# A nanobody at the helical surface of MazG

The target is MazG nucleotide pyrophosphohydrolase from Cellulosilyticum, possibly a single domain of it: MGLVELYQSYSEINRDYMTFIEETVSIDFKNNQPEEILQLLTQAKKGFEELIAASNEIELREADETNFKDLKYLLVDALFLAIDLLDFYKAGEEGRFKMRVLNHLNKKRRAEMFNEANQMGCPIKQM

The starting nanobody, numbered sequentially along its chain: EVQLVESGGGLVQPGGSLRLSCAASGRTFSLYIMGWFRQAPGKGRELVASISRIGTDTYYPDSVEGRFTISRDNAKRMVYLQMNSLRAEDTAVYYCAASTSDDFITGYDYWGQGTQVTVSS

Folding the sequences together gives this model.
Amino acid sequence: MGLVELYQSYSEINRDYMTFIEETVSIDFKNNQPEEILQLLTQAKKGFEELIAASNEIELREADETNFKDLKYLLVDALFLAIDLLDFYKAGEEGRFKMRVLNHLNKKRRAEMFNEANQMGCPIKQM
Amino acid sequence: EVQLVESGGGLVQPGGSLRLSCAASGRTFSLYIMGWFRQAPGKGRELVASISRIGTDTYYPDSVEGRFTISRDNAKRMVYLQMNSLRAEDTAVYYCAASTSDDFITGYDYWGQGTQVTVSS
Repeated sequence: MGLVELYQSYSEINRDYMTFIEETVSIDFKNNQPEEILQLLTQAKKGFEELIAASNEIELREADETNFKDLKYLLVDALFLAIDLLDFYKAGEEGRFKMRVLNHLNKKRRAEMFNEANQMGCPIKQM
Repeated sequence: EVQLVESGGGLVQPGGSLRLSCAASGRTFSLYIMGWFRQAPGKGRELVASISRIGTDTYYPDSVEGRFTISRDNAKRMVYLQMNSLRAEDTAVYYCAASTSDDFITGYDYWGQGTQVTVSS
């Protein structure tokens, strides 16, 4: 698996993961059974663990090192979000769950606005 | 929750090939380990292939190793089973399934309706 394929796999898993989380928060947890929420968060955590394991086997060119470092940050960031959300949900701390999601989304929005203002040519972003 | 629909079954001669497809609906497909099972008349269901979430790891029992290949396309929400060198004992209903555990072999709770594969001269 190359760097492009790894990023594509991250994007696919992260899309499903974030869509589920945003919907869950938007309906204030009302349409999901607790086991469904726990199951999907656990599956997302395992998906990011798979991605991290695959990243350790990537054949990396020197030109790709910065983009690879950025991708590793995204993988670890997504994994820690899943871990935090699992912990908060198991502890019955839905308020912390919701705030963690909102803070994550706000961080992502600020990063996107910064990148657009600086016209950053990150190959992962361009892909 | 994932809904699964298999297709591509049919009648094929021994030694022939067939490709099964599984279309998934639902927004969480990429989060699951996926598998193909089969059930011959009068027998229990048996796993014939499974694949990790990102497609980098696979499992096959000895009975199909080297003849069957599982693949997935998360962008299209599809799982495939390429079956080569088919034998009469491969005759069965084939099911696509999604694992609700982190196990290549067990813990499959979402199932399709199945597609018939018949290997006959």

All structures and binding effects here are computed rather than measured, and could be mistaken.

## CDR1 and the target's helices

Binding affinity following Leu31Phe, the first step, is predicted to be higher. The binder's CDR1 leucine touches only target Ala44, whereas phenylalanine also reaches Asp16, Tyr17, Phe20, Leu40 and Gln43. The ring seems to fill a largely nonpolar hollow between helices, outweighing the loss of backbone-mediated hydrogen bonds from binder Ser30 to target Glu12 and Asp16. This variant becomes the incumbent, the best design so far and the basis for further substitutions.

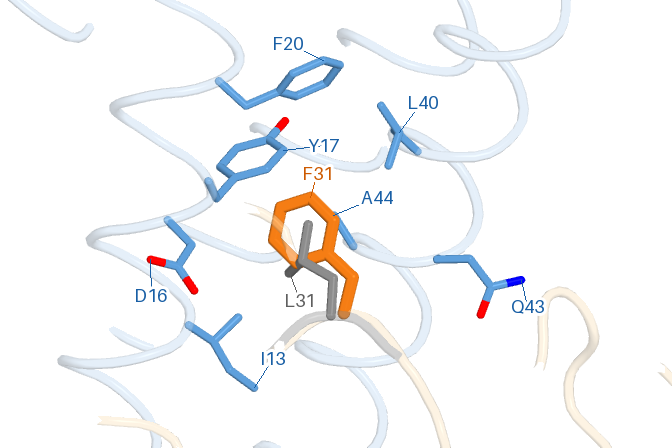
Leu31Phe, with the old side chain gray, the new one orange, and target residues including Tyr17, Phe20 and Ala44 blue. Each close-up shows one of several predicted models, with close polar atoms joined by dashes; only those that persist from model to model count as bonds in the text.

## The loops around Gln39 and Glu50 of the target

As for Thr100Tyr in CDR3, the binder is predicted to end up binding much worse. Tyrosine keeps threonine's contact with target Gln39 and its backbone hydrogen bond to Gln43, and adds contact with Leu40 and Gln43. However, binder Tyr32 loses its hydrogen bond to Gln39, suggesting that the ring disturbs its neighbours. Thr100 stays.

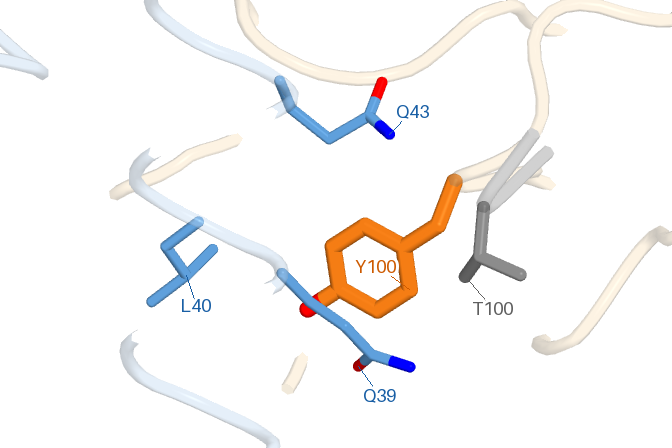
Thr100Tyr beside target Gln39, Leu40 and Gln43.

Given Ile54Val with Tyr110Trp, binding is expected to be greatly diminished. In CDR2, the shorter valine still meets target Glu50 and Leu51, but loses Ser9 and the backbone hydrogen bond to Glu50. In CDR3, tyrosine only grazes target Glu36 and Gln39, and tryptophan finds no lasting partner. Either change could be responsible, and neither is kept.

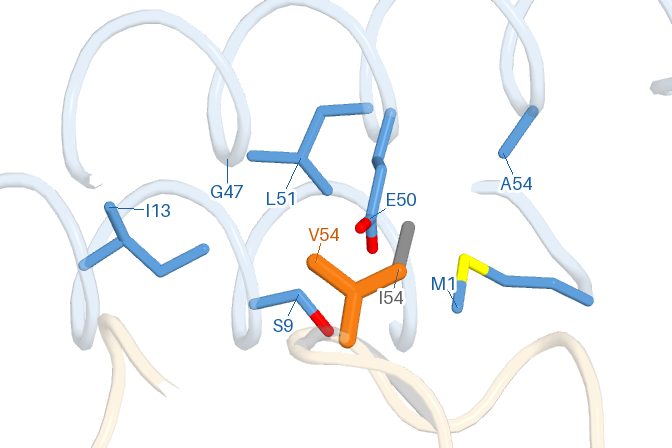
Ile54Val near target Ser9, Glu50 and Leu51.

For the Asp102Phe variant, modelled binding deteriorates sharply. The CDR3 aspartate lies against target Lys46, though also near the like-charged Glu50. With phenylalanine, the binder cannot be placed reliably. A carboxylate beside the lysine may matter more than relief from repulsion, and Asp102 remains.

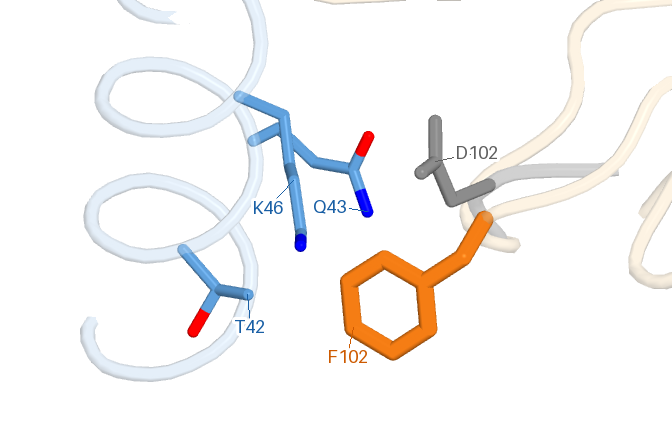
Asp102Phe with target Thr42, Gln43 and Lys46.

## CDR1 and CDR2 around Ile13 of the target

One would expect the variant combining Ser30Arg and Phe31Asp to bind far more weakly than the incumbent. Its position on the target is uncertain, so there are no new contacts to interpret. The pair replaces a small hydrogen-bond partner of target Asp16 with a long cation and puts a charge where the ring sat. Both are plausible costs, and both substitutions are dropped.

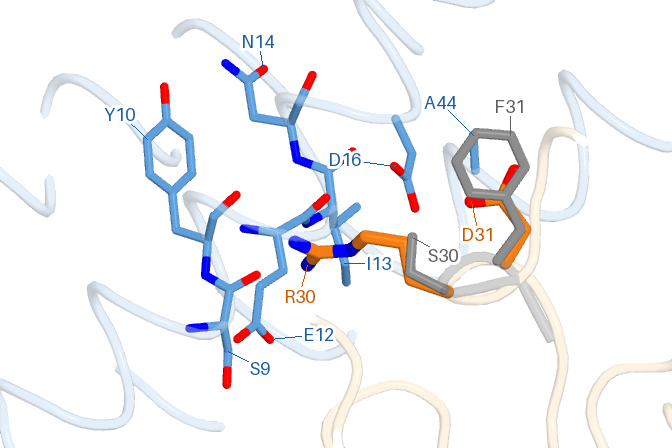
Ser30Arg and Phe31Asp, laid onto the earlier design's pose, near target Glu12, Ile13, Asp16 and Ala44.

Predicted affinity following Thr28Ile with Ile54Leu turns out much lower. Binder residue 28 touches target Leu40 either way. Leucine at 54 trades target Ser9 for Met1 and loses the backbone hydrogen bond to Glu50. Side-chain branching may matter here, but the step does not isolate it, and the incumbent stands.

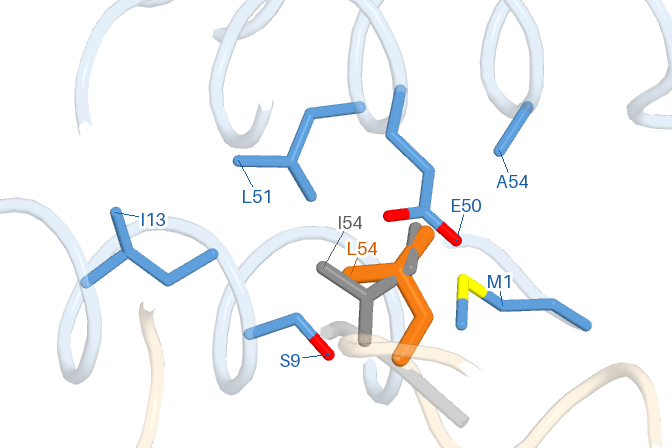
Ile54Leu among target Met1, Ser9, Glu50 and Leu51.

With Ile54Phe alone, the binder ends up binding much worse in the prediction. The ring adds target Ile13 and Gly47 to isoleucine's partners, yet the backbone hydrogen bond to Glu50 disappears, as does binder Asn74's contact with target Glu12. The added bulk may shift the loop, and Ile54 is retained.

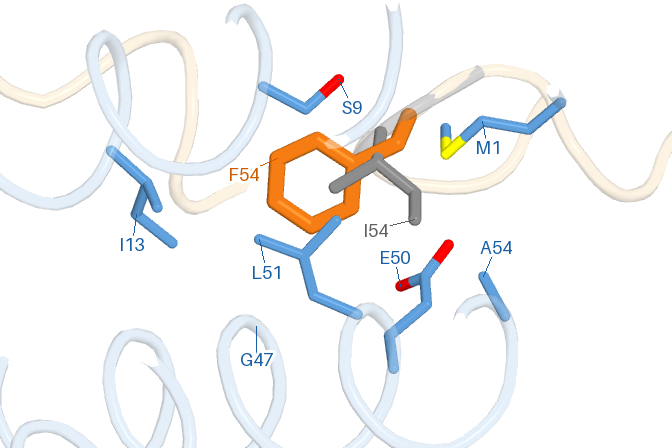
Ile54Phe with target Ile13, Gly47, Glu50 and Leu51.

Given Ser30Asp, expected binding is severely diminished. Serine touches target Ile13 and hydrogen-bonds to Asp16, while the aspartate variant has no dependable docking position. A carboxylate facing target Asp16 and nearby Glu12 would presumably be repelled. The substitution is discarded.

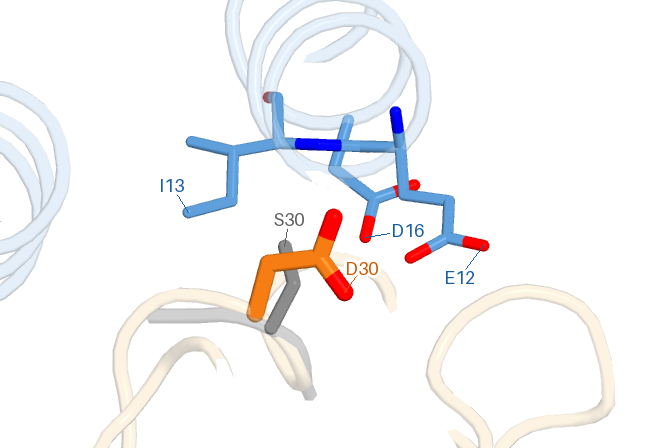
Ser30Asp, laid onto the earlier design's pose, beside target Glu12, Ile13 and Asp16.

## The edges of the interface

For the variant carrying Arg27Lys and Thr56Trp, predicted binding improves. Lysine preserves the CDR1 salt bridge to target Glu23, though it slips away from Thr19. In CDR2, threonine touches only target Met1, whereas tryptophan also covers Glu5, Leu6, Ala54 and Ile58 and hydrogen-bonds to Ser9. An indole suits such a patch, offering a broad nonpolar face and a hydrogen-bond donor. It is the likelier source of the gain, although neither substitution is tested alone. Both enter the new incumbent.

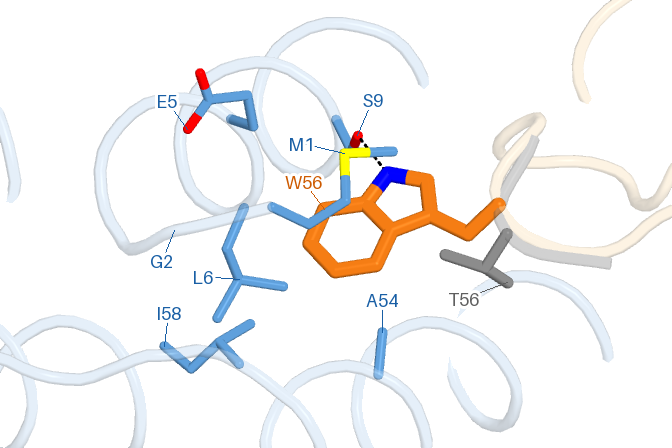
Thr56Trp with target Met1, Glu5, Leu6, Ser9, Ala54 and Ile58.

One would expect the Thr28Phe variant to bind more weakly than this incumbent. Phenylalanine keeps threonine's contact with target Leu40 and adds Asp16 and Phe20. Meanwhile, binder Tyr32 leaves Leu40, and binder Arg53 loses a hydrogen bond to the backbone of target Gln43. The new surface apparently comes at the expense of the existing fit, so Thr28 stays.

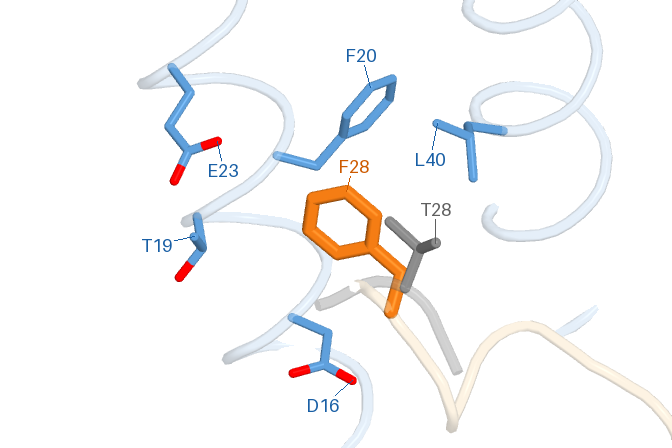
Thr28Phe near target Asp16, Phe20 and Leu40.

## The binder's loops near Asp16 of the target

Affinity following Ser30Thr is computed to be higher. Threonine keeps serine's contact with target Ile13 and its hydrogen bond to Asp16, while fitting against Asp16 and adding a backbone hydrogen bond to it. Binder Ile54 now reaches target Ile13, although binder Phe31 and Tyr32 lose touch with Ile13 and Leu40, respectively. The extra methyl group probably tightens the fit while preserving the hydroxyl. Thr30 is carried forward.

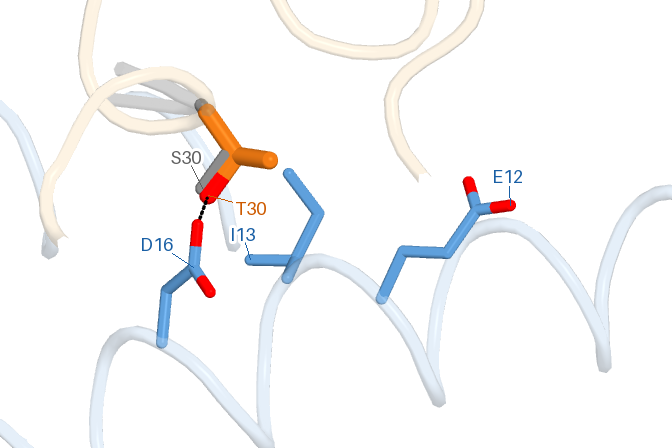
Ser30Thr beside target Glu12, Ile13 and Asp16.

As for Phe31Ile with Thr100Trp, the binder is predicted to bind much worse, and no trustworthy arrangement of the complex emerges. The pair removes the ring from the hollow by target Phe20 and adds bulk beside Gln39, where tyrosine already fared poorly. Their effects cannot be separated, and neither is adopted.

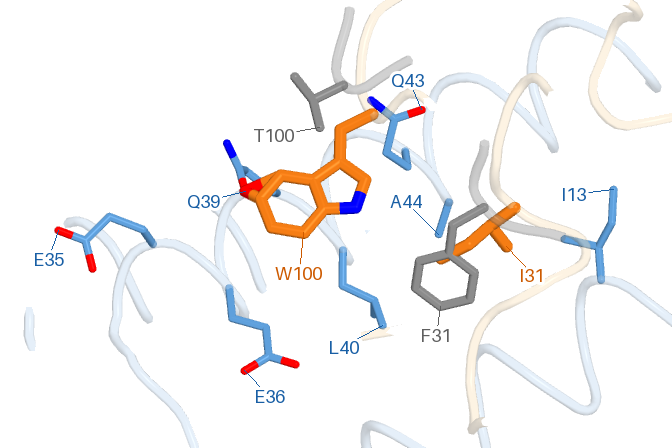
Phe31Ile and Thr100Trp with target Gln39, Leu40, Gln43 and Ala44.

Given Thr30Ile with Phe31Leu, modelled binding is greatly diminished. Isoleucine touches target Glu12, Ile13 and Asp16 but forms neither of threonine's hydrogen bonds. Leucine retains target Leu40, Gln43 and Ala44 while losing Asp16, Tyr17 and Phe20. Binder Trp56 also loses its hydrogen bond to target Ser9. Both substitutions may contribute, and the incumbent holds.

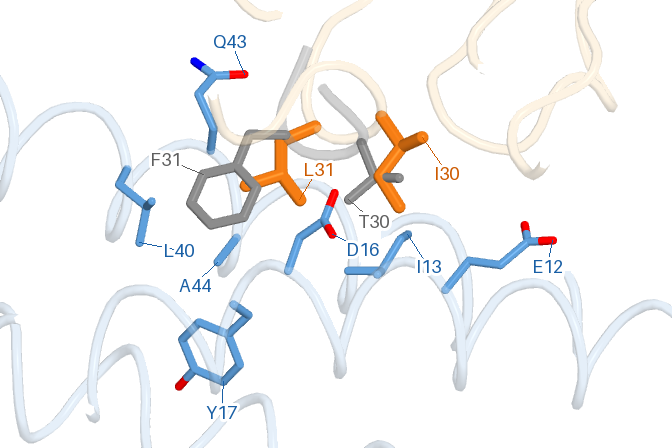
Thr30Ile and Phe31Leu near target Ile13, Asp16, Tyr17 and Leu40.

For the Thr30Ala variant, predicted binding deteriorates. Alanine still touches target Ile13 but gives up every interaction with Asp16, and a new hydrogen bond from binder Tyr110 to target Gln39 apparently fails to compensate. This single substitution supports a role for the hydroxyl, and Thr30 remains.

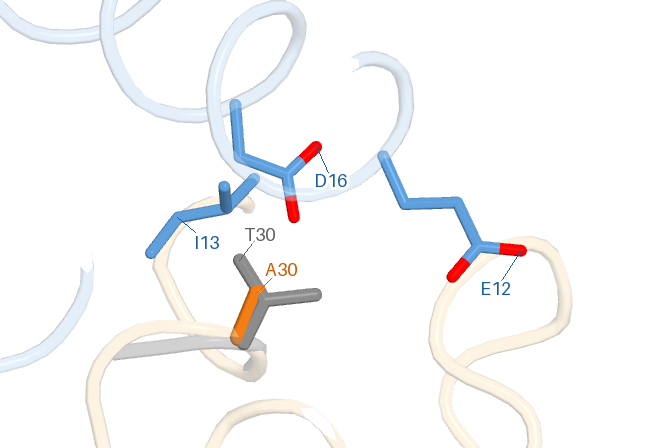
Thr30Ala with target Glu12, Ile13 and Asp16.

## The central contacts and their neighbours

One would expect Ile54Phe, now made in the incumbent containing Thr30 and Trp56, to weaken binding. The ring gains target Gly47 but again loses the backbone hydrogen bond to Glu50. Neighbouring binder Arg53 also loses its own backbone hydrogen bond and close contact with Glu50. The penalty is milder than before, but again suggests a displaced loop. Isoleucine stays.

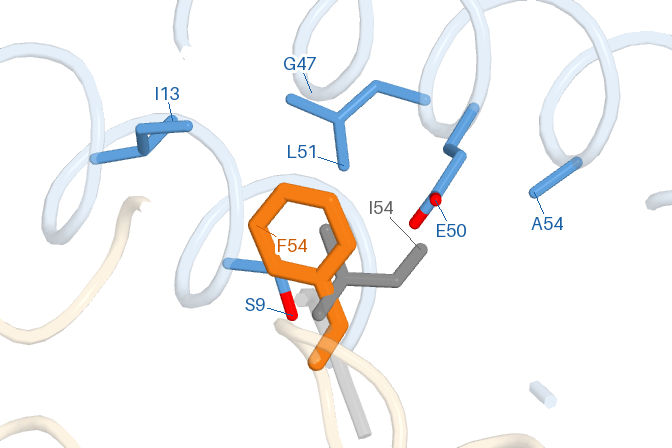
Ile54Phe among target Ser9, Ile13, Gly47, Glu50 and Leu51.

Predicted affinity following Phe31Tyr turns out much lower. Tyrosine keeps target Leu40, Gln43 and Ala44 but loses Asp16, Tyr17 and Phe20, and binder Thr30 loses its backbone hydrogen bond to Asp16. The hollow seems unable to accommodate the added hydroxyl, so Phe31 is kept.

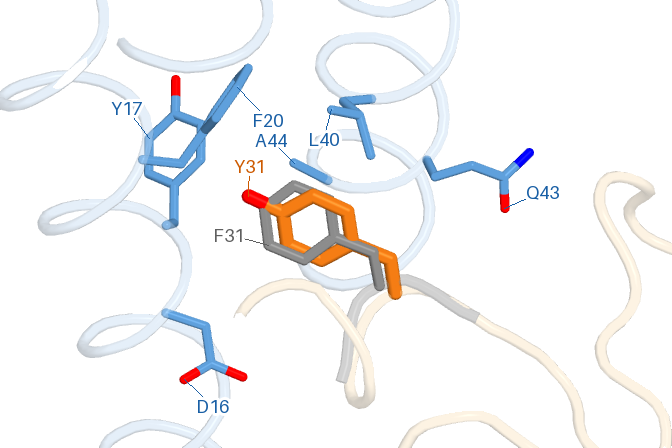
Phe31Tyr with target Asp16, Tyr17, Phe20, Leu40 and Ala44.

As for Ile33Arg with Thr100Ala, the binder is expected to end up binding worse. Binder residue 33 only brushes target Glu50 in either form, and alanine preserves threonine's contact with Gln39 and backbone hydrogen bond to Gln43. The contacts do not explain the decline, and the pair is set aside.

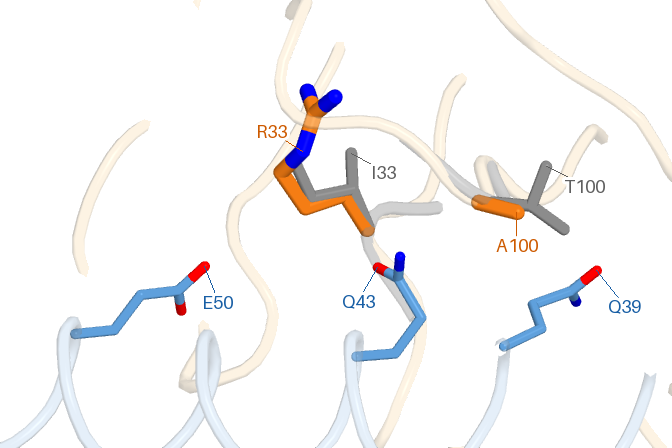
Ile33Arg and Thr100Ala near target Gln39, Gln43 and Glu50.

## The interface as a whole

The best design carries Arg27Lys, Ser30Thr, Leu31Phe and Thr56Trp. It is predicted to bind far better than the starting nanobody, with a confidently modelled interface.

Its sequence is: EVQLVESGGGLVQPGGSLRLSCAASGKTFTFYIMGWFRQAPGKGRELVASISRIGWDTYYPDSVEGRFTISRDNAKRMVYLQMNSLRAEDTAVYYCAASTSDDFITGYDYWGQGTQVTVSS

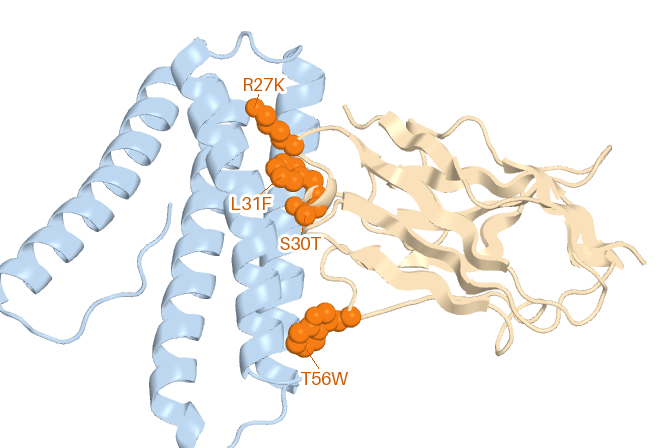
The final complex, with the target pale blue, the binder pale orange, and side chains that differ from the start as orange spheres.

The predictions favor phenylalanine at binder position 31, in the hollow lined by target Tyr17, Phe20, Leu40 and Ala44, and a small hydroxyl-bearing residue, preferably threonine, at 30 against target Asp16. In CDR2, they favor isoleucine at 54, with its backbone bonded to target Glu50, and probably tryptophan at 56 across the patch around target Leu6 and Ile58.

Complementary charges surround these contacts. Binder Lys27, Arg53, Arg77 and Asp102 pair with target Glu23, Glu50, Asp16 and Lys46, respectively, although only at 102 is removing the charge tested.

The predictions disfavor a negative charge at binder position 30, tyrosine at 31, and aromatic rings at 28, 54, 100 and 102. On this target, added bulk appears useful where it fills unoccupied space, and costly where it displaces the hydrogen bonds that position the loops.